Biochemist: The target is a transcriptional repressor from Mesoaciditogaceae, possibly just one domain of it: MDKSPFRLTYQRKVILEELKNLGNHPTVDELYLSVKKRLPRISMSTVYRGLEVLSKNGFIKKLEPIDTQKRFDSNVNDHFHFYCTNSGKVEDVLMMDESELLKKIEAVEREIERSGAYEVKGYNLEFFGVCKKSKSKK

The starting design is an 89-residue minibinder: SRAERELRRILRKYIRLFLEVMGKKGMTFEILMAHVQHGVPNEAAQQILNDLQNAVDDLEEKFGVPDPEINRLIWQIGPEVFEEVAAEL

Here is the predicted structure of the unmutated complex.
């Protein structure tokens, strides 16, 4: 993660704090509602711009599910997500041996490149399906 | 450059507004920038700093200048602009 010196202004700090507080990979709309409680005059475009700057500077991740709105994650460390088809939400996947899984993924990347047909610049590993633990009332 | 000229204009506008609310006694560009980062308890002053942030963000988008480069320019020209505005008040 490369953190360049940039303007971490008060508004951007509030955006980051609210993203951390929500903790459930919110959309811009969901985050905006939370931020607006603290910054009543903030606009949706200001929140979106803040998220772009924070993402470009490595403070958050932008999550781009194939068939739903973009979501944001304050945890910039590598980890895995489950996209819940029954709720439209994104959850972190808890794995006992994540580092071993990551090593296997790296081996797949090397194998793809060995053919000479591809240069791997990154990957998305997304799981989707029913979230049984998503029994929350809201 | 055009981005630098526009940034100077933006800084002059918002430094003036900020000093008009907060006063210039004991104020430095470094203190103003600390408030940009950490906030200020004065609601009017906080809004002025938020507007400054928005104006700089708009400039960054308009000219395609990366945020770290804009920050470098702010620190390069800001102290001079601050002194010029403070002297005018």
């Amino acid at each position: 993660m490369d953190k360049s010196p940039f303007r971490l202004t008060y508004q951007r700090k509030v955006i980051l704090e609210e993203l951390k507080n929500l903790g459930n990979h919110p959309t811009v709309d969901e985050l905006y509602l939370s931020v607006k409680k603290r910054l009543p005059r903030i606009s949706m475009s200001t929140v979106y711009r803040g998220l772009e700057v924070l993402s470009k500077n490595g403070f958050i991740k932008k999550l781009e599910p194939i068939d739903t709105q973009k979501r944001f994650d304050s945890n910039v460390n590598d980890h895995f997500h489950f996209y819940c088809t029954n709720s439209g939400k994104v959850e972190d996947v808890l794995m006992m041996d994540e580092s071993e899984l990551l090593k296997k993924i790296e081996a797949v990347e090397r194998e793809i490149e060995r053919s000479g047909a591809y240069e791997v610049k990154g990957y998305n590993l997304e799981f989707f399906g029913v979230c049984k633990k998503s029994k929350s009332k809201k | 450059s055009r981005a630098e000229r526009e940034l100077r204009r933006i800084l002059r506008k918002y430094i003036r507004l900020f000093l008009e609310v907060m006063g210039k006694k004991g104020m430095t560009f470094e203190i103003l920038m600390a408030h940009v980062q950490h906030g200020v308890p004065n609601e009017a002053a906080q809004q002025i700093l938020n507007d400054l942030q928005n104006a700089v963000d708009d400039l960054e988008e308009k000219f395609g200048v990366p945020d770290p480069e804009i920050n470098r320019l702010i620190w390069q020209i800001g102290p001079e602009v601050f002194e010029e505005v403070a002297a005018e008040l």

How does it sit?

Structural biologist: All structures and outcomes here are computed, not measured. The binder's helix 2 meets target Thr9, Tyr10 and Lys13. Helices 3 and 4 present Asp57, Asp58, Glu60 and Asp67 to a basic patch formed by target Arg7, Arg12 and Arg49. This design is our first template, the best so far, on which each mutant is built.

Biochemist: If the template acquires Q37A, Q47N, V56A and I74R, which way does binding move?

Structural biologist: Sharply downward, the prediction says. In the template, Gln37 makes a backbone hydrogen bond to target Lys13, Gln47 rests against target Arg41, and Val56 grazes target Arg7. The mutant cannot be placed reliably, and no single substitution can be blamed.

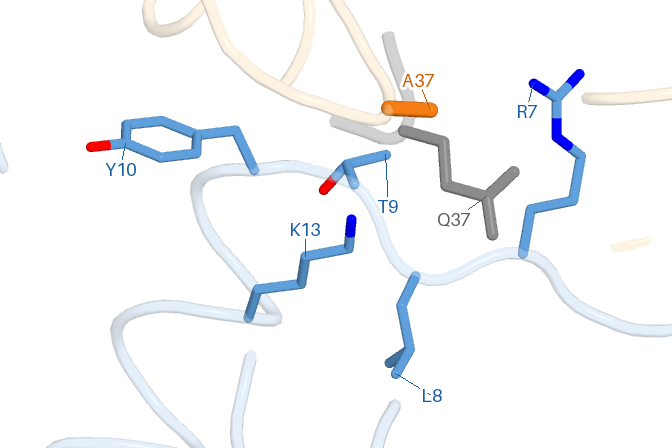
Q37A near target Thr9, Tyr10 and Lys13, with the old side chain gray, the new one orange and target residues blue. Each close-up shows one of several predicted models, with close polar atoms joined by dashes; some don't hold up in repeat predictions, and the text doesn't count them.

Biochemist: What is expected of H38E with D67Q, relative to the template?

Structural biologist: Likely comparable binding, so the template stays. Position 38 loses its hydrogen bond to target Lys13, and position 67 trades salt bridges with target Arg7 and Arg12 for contact with Arg49. The binder shifts, losing helix 2 contacts but gaining bonds to target Gln11 and Arg41, which may compensate.

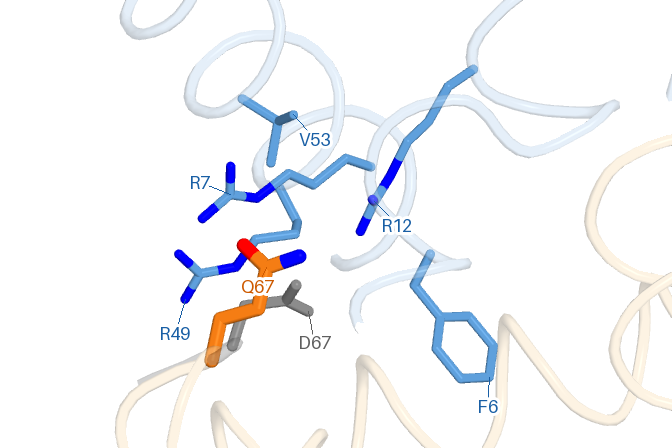
D67Q near target Arg7, Arg12 and Arg49, with the old binder laid onto the new pose.

Biochemist: How would you characterise Q53A?

Structural biologist: Improved predicted binding, making this the template. Gln53 hydrogen-bonds to target Thr9 and leans on Thr9 and Arg12; alanine keeps only the packing against Thr9. Binder Asn71 gains a bond to the backbone of target Ser4, while Gln37 loses its bond to target Lys13. These contacts don't clearly explain the gain.

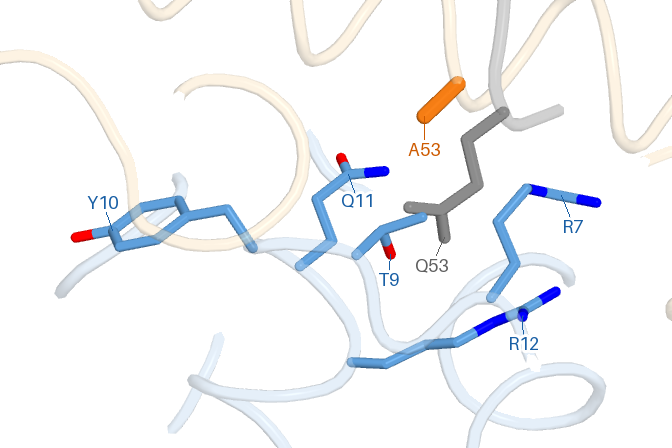
Q53A beside target Thr9, Gln11 and Arg12.

Biochemist: Suppose it takes on N54Q and D58Q. Where does binding go?

Structural biologist: Far downward, by prediction, with no dependable bound arrangement. The template's Asn54 hydrogen-bonds to target Gln11, while its Asp58 has no steady partner. Lengthening residue 54 may disrupt that bond, but the substitutions aren't separated.

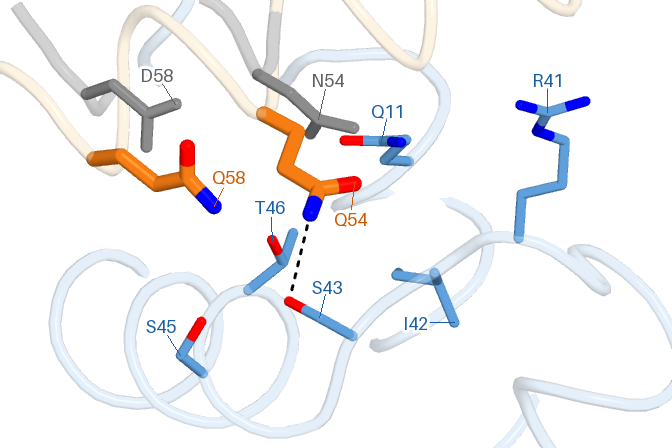
N54Q and D58Q near target Gln11, Ser43 and Thr46.

Biochemist: What is the outlook for Q37M, H38L, A53L and I70L?

Structural biologist: Binding is expected to be severely impaired, and the pose is uncertain. The template's Ala53 sits against target Thr9, while the other three residues only brush the target. Greasy side chains may suit this polar surface poorly.

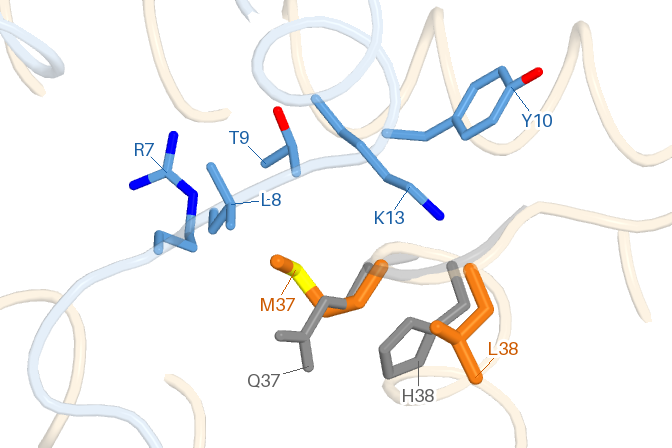
Q37M and H38L near target Tyr10 and Lys13, with the mutant laid onto the earlier design's pose.

Biochemist: Characterise Q37S, A53D, D57T and E61M together.

Structural biologist: Improved binding is predicted, and all four carry forward. Ser37 hydrogen-bonds to target Lys13, which glutamine only skims. Asp53 adds what alanine cannot: a salt bridge to target Arg7 and hydrogen bonds to Thr9 and Gln11. Thr57 replaces aspartate's salt bridges to target Arg7 and Arg12 with hydrogen bonds, and Met61 lies against target Arg49, where glutamate has no stable contact. Moving the carboxylate from 57 to 53 plausibly gives it a better setting, though the credit belongs to the set.

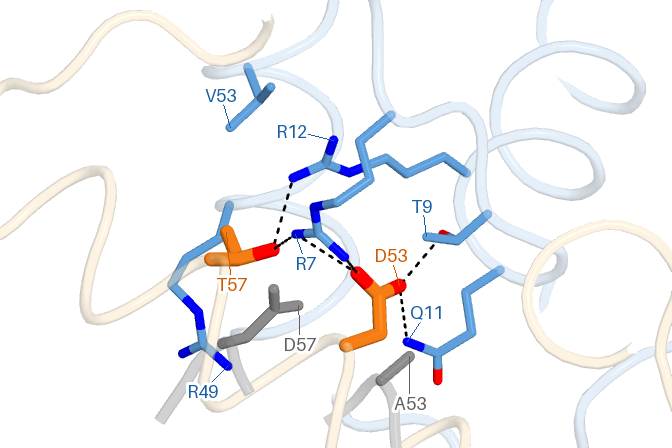
A53D and D57T among target Arg7, Thr9, Gln11 and Arg12.

Biochemist: With Q46G and E60D added, which direction would binding take?

Structural biologist: Steeply downward, as computed. Gly46 has no side chain to replace glutamine's contact with target Tyr10, and glycine tends to destabilise helices. Asp60, one carbon shorter than glutamate, loses the salt bridge to target Arg12. Either loss could matter.

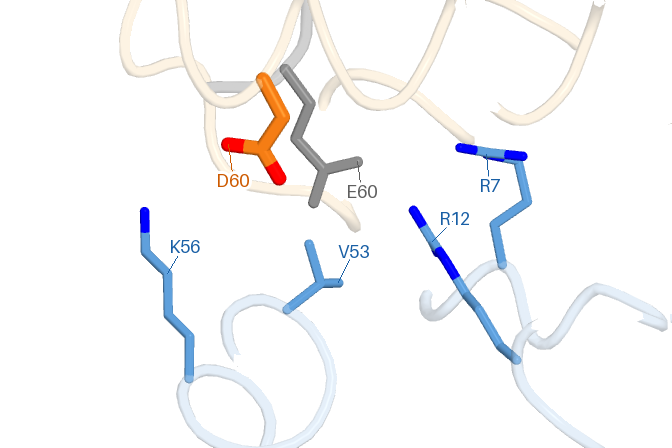
E60D near target Arg7, Arg12 and Lys56.

Biochemist: How should D53Q with D58Q compare with the template?

Structural biologist: Predicted binding is much weaker, with no trustworthy pose. In the template, Asp53 pairs with target Arg7 and Asp58 with target Arg49. Neutral amides cannot make those salt bridges, which may explain the drop.

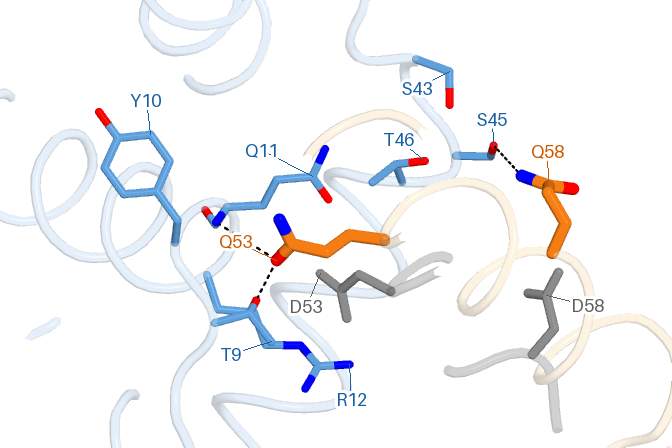
D53Q and D58Q near target Thr9, Gln11, Ser43 and Thr46.

Biochemist: What is the outcome of V36E with D58E?

Structural biologist: Essentially unchanged predicted binding, so neither is kept. Glu36 preserves valine's contact with target Thr9 and its backbone bond to Tyr10, and adds a salt bridge to target Arg7. Glu58 still pairs with target Arg49. An extra salt bridge need not bring a net gain.

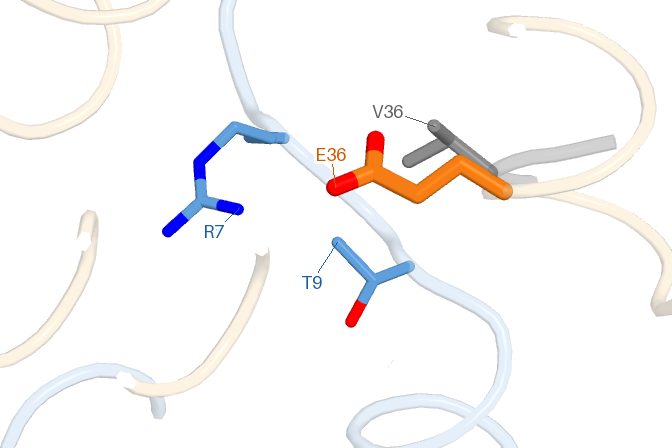
V36E beside target Arg7 and Thr9.

Biochemist: If the template acquires D53A alone, where does binding move?

Structural biologist: Far downward in the prediction, and the binder finds no convincing position. Alanine cannot supply the bonds to target Arg7, Thr9 and Gln11. This isolates Asp53 as important here, although alanine serves in the earlier template, so its surroundings evidently matter.

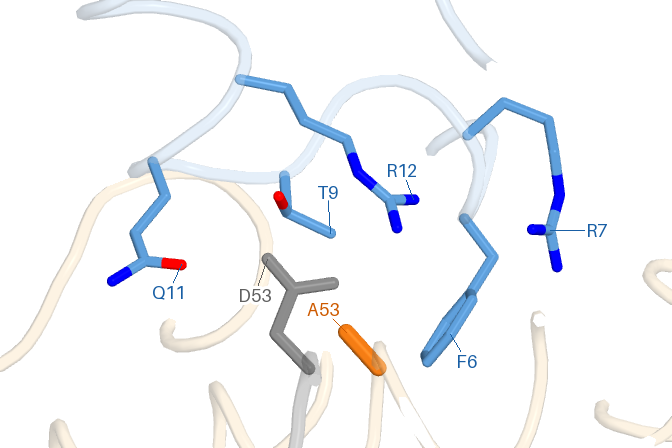
D53A near target Arg7, Thr9 and Gln11.

Biochemist: What do you expect from N50T with W75N?

Structural biologist: Greatly impaired binding, as modelled. Asn50 rests against target Gln11, which threonine hardly reaches, and Trp75 lies against target Lys3, a contact the smaller asparagine loses. Hydrogen bonds from binder Ser37 to target Lys13 and binder Thr57 to target Arg7 also go, suggesting a wider loosening.

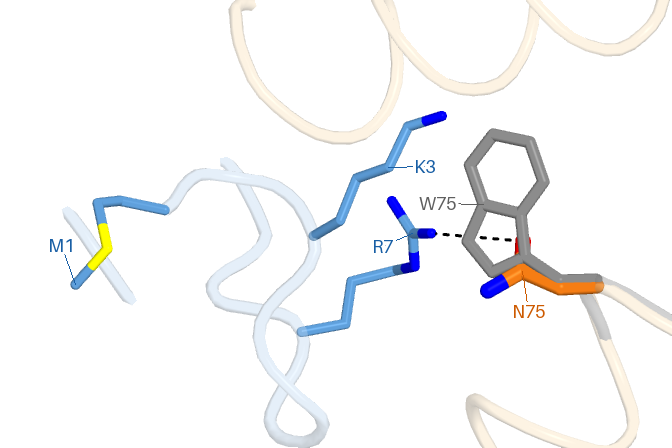
W75N near target Met1, Lys3 and Arg7.

Biochemist: How would you describe D53S with T57D?

Structural biologist: Heavily impaired predicted binding, without a reliable pose. Serine removes the charge that pairs with target Arg7, and aspartate replaces the threonine that bonds to target Arg7 and Arg12. Returning the acid to 57 apparently cannot make up for losing it at 53.

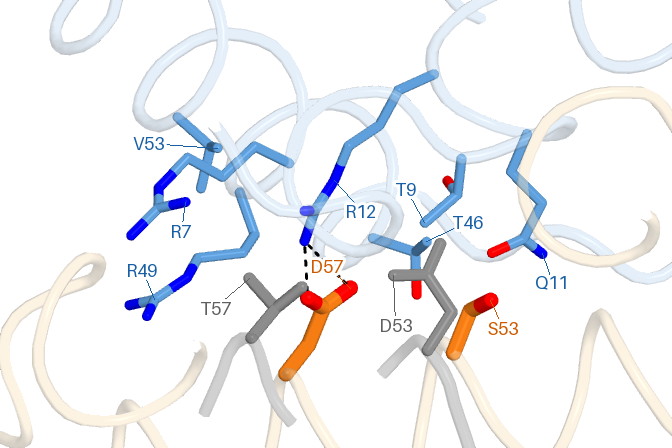
D53S and T57D among target Arg7, Thr9, Gln11 and Arg12.

Biochemist: Which way would T57E, M61W, D67E and N71D push binding?

Structural biologist: Strongly downward, by prediction. Glu57 touches target Arg49 but lacks threonine's hydrogen bonds, and Trp61 only grazes that arginine, where methionine packs. Glu67 keeps the bridge to target Arg12 and Asp71 gains one to target Arg7, but binder Glu60 loses its own to target Arg12. Larger side chains may disturb the fit despite the added negative charge.

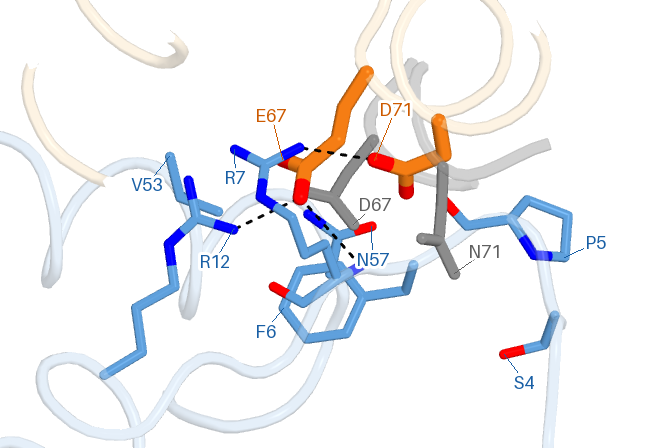
D67E and N71D near target Phe6, Arg7 and Arg12.

Biochemist: Relative to the template, what is expected of S37E with D53E?

Structural biologist: Much poorer binding is expected. Glu37 makes backbone bonds but loses serine's side-chain bond to target Lys13. Glu53 pairs with target Arg12 instead of Arg7 and drops the hydrogen bonds to target Thr9 and Gln11. Length at 53 may matter as well as charge, though S37E could share the blame.

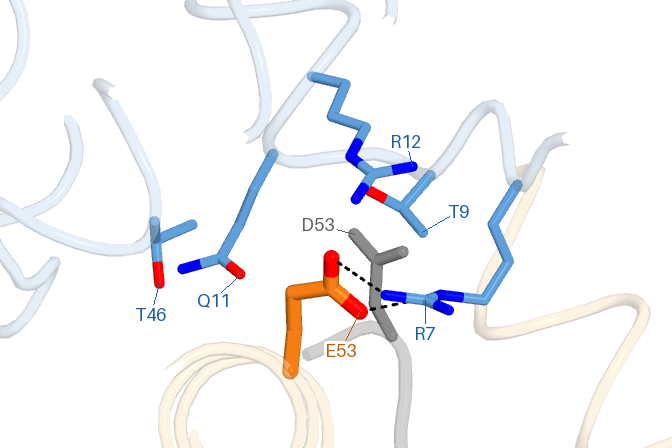
D53E among target Arg7, Thr9, Gln11 and Arg12.

Biochemist: Characterise Q47Y, D53S, E60M and M61Y.

Structural biologist: Severely impaired binding is predicted, with the placement unresolved. The mutant removes the acids that pair with target Arg7 and Arg12, and puts tyrosines where glutamine and methionine meet target Arg41 and Arg49. Lost charge and added bulk are both plausible causes.

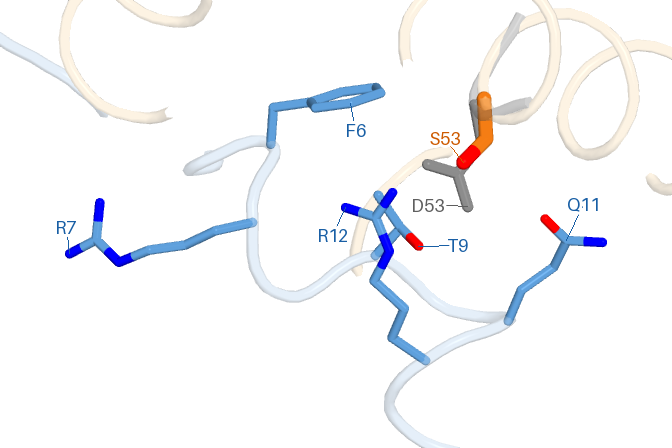
D53S near target Arg7, Thr9 and Gln11.

Biochemist: Suppose the present template acquires N54Q and D58Q. Which way does binding move?

Structural biologist: Upward, the prediction says, and this mutant becomes the template. Where Asn54 bonds to target Gln11, the longer Gln54 reaches the backbone of target Arg41 and Ser43, hydrogen-bonds to the Ser43 and Thr46 side chains, and nestles against Ile42. Gln58 gives up the salt bridge to target Arg49, while binder Asp51 gains one to target Arg41. The same pair fares badly on the Ala53 template; perhaps Asp53 now holds target Gln11, freeing residue 54 to reach elsewhere.

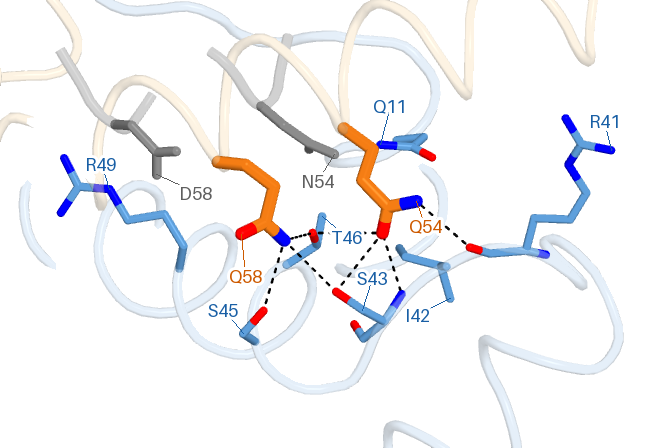
N54Q and D58Q near target Arg41, Ile42, Ser43 and Thr46.

Biochemist: What is the expectation for D53N, E60D, M61F and P66T?

Structural biologist: Far weaker predicted binding and no settled pose, so the template stands. Asn53 keeps aspartate's shape without its charge, and E60D shortens a side chain that now bridges target Arg7, Arg12 and Arg49. Those seem the likeliest causes, though the template's Met61 also lies against target Ser45 and Arg49, and its Pro66 brushes that arginine.

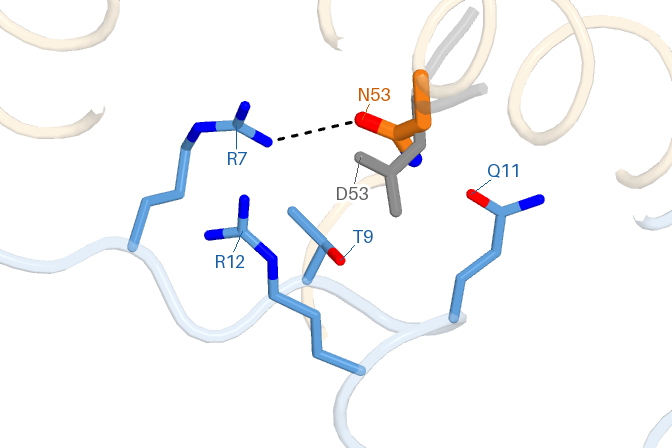
D53N among target Arg7, Thr9, Gln11 and Arg12.

Biochemist: Which design is best overall?

Structural biologist: The one carrying Q37S, Q53D, N54Q, D57T, D58Q and E61M relative to the start. It is predicted to bind far better than that design, with a confidently modelled interface: SRAERELRRILRKYIRLFLEVMGKKGMTFEILMAHVSHGVPNEAAQQILNDLDQAVTQLEMKFGVPDPEINRLIWQIGPEVFEEVAAEL

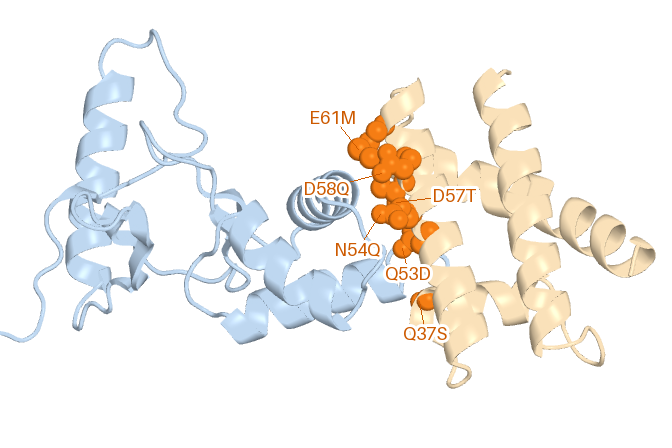
The whole final complex, with the target pale blue, the binder pale orange and side chains that differ from the start as orange spheres.

Biochemist: So what does this target want from a binder?

Structural biologist: The predictions favor precisely placed acids and hydrogen-bonding groups along helix 3. The clearest case is a short acid at 53, joining target Arg7, Thr9 and Gln11. Evidence elsewhere comes from combined substitutions: glutamine at 54 to reach target Ser43 and Thr46, threonine at 57 and a long acid at 60 for the arginine patch, and flexible methionine at 61 against target Arg49. On the flanks, a small polar Ser37 engages target Lys13, the backbone at 36 and 37 pairs with target Tyr10, and binder Asp67 meets target Arg7 and Arg12.

They disfavor replacing Asp53 once that network is present, and combinations that shorten Glu60, put aromatic rings at 61, or strip the packing at 46, 50 and 75. Extra negative charge alone is not enough, and substitutions disfavored on one template can be favored once their neighbours change.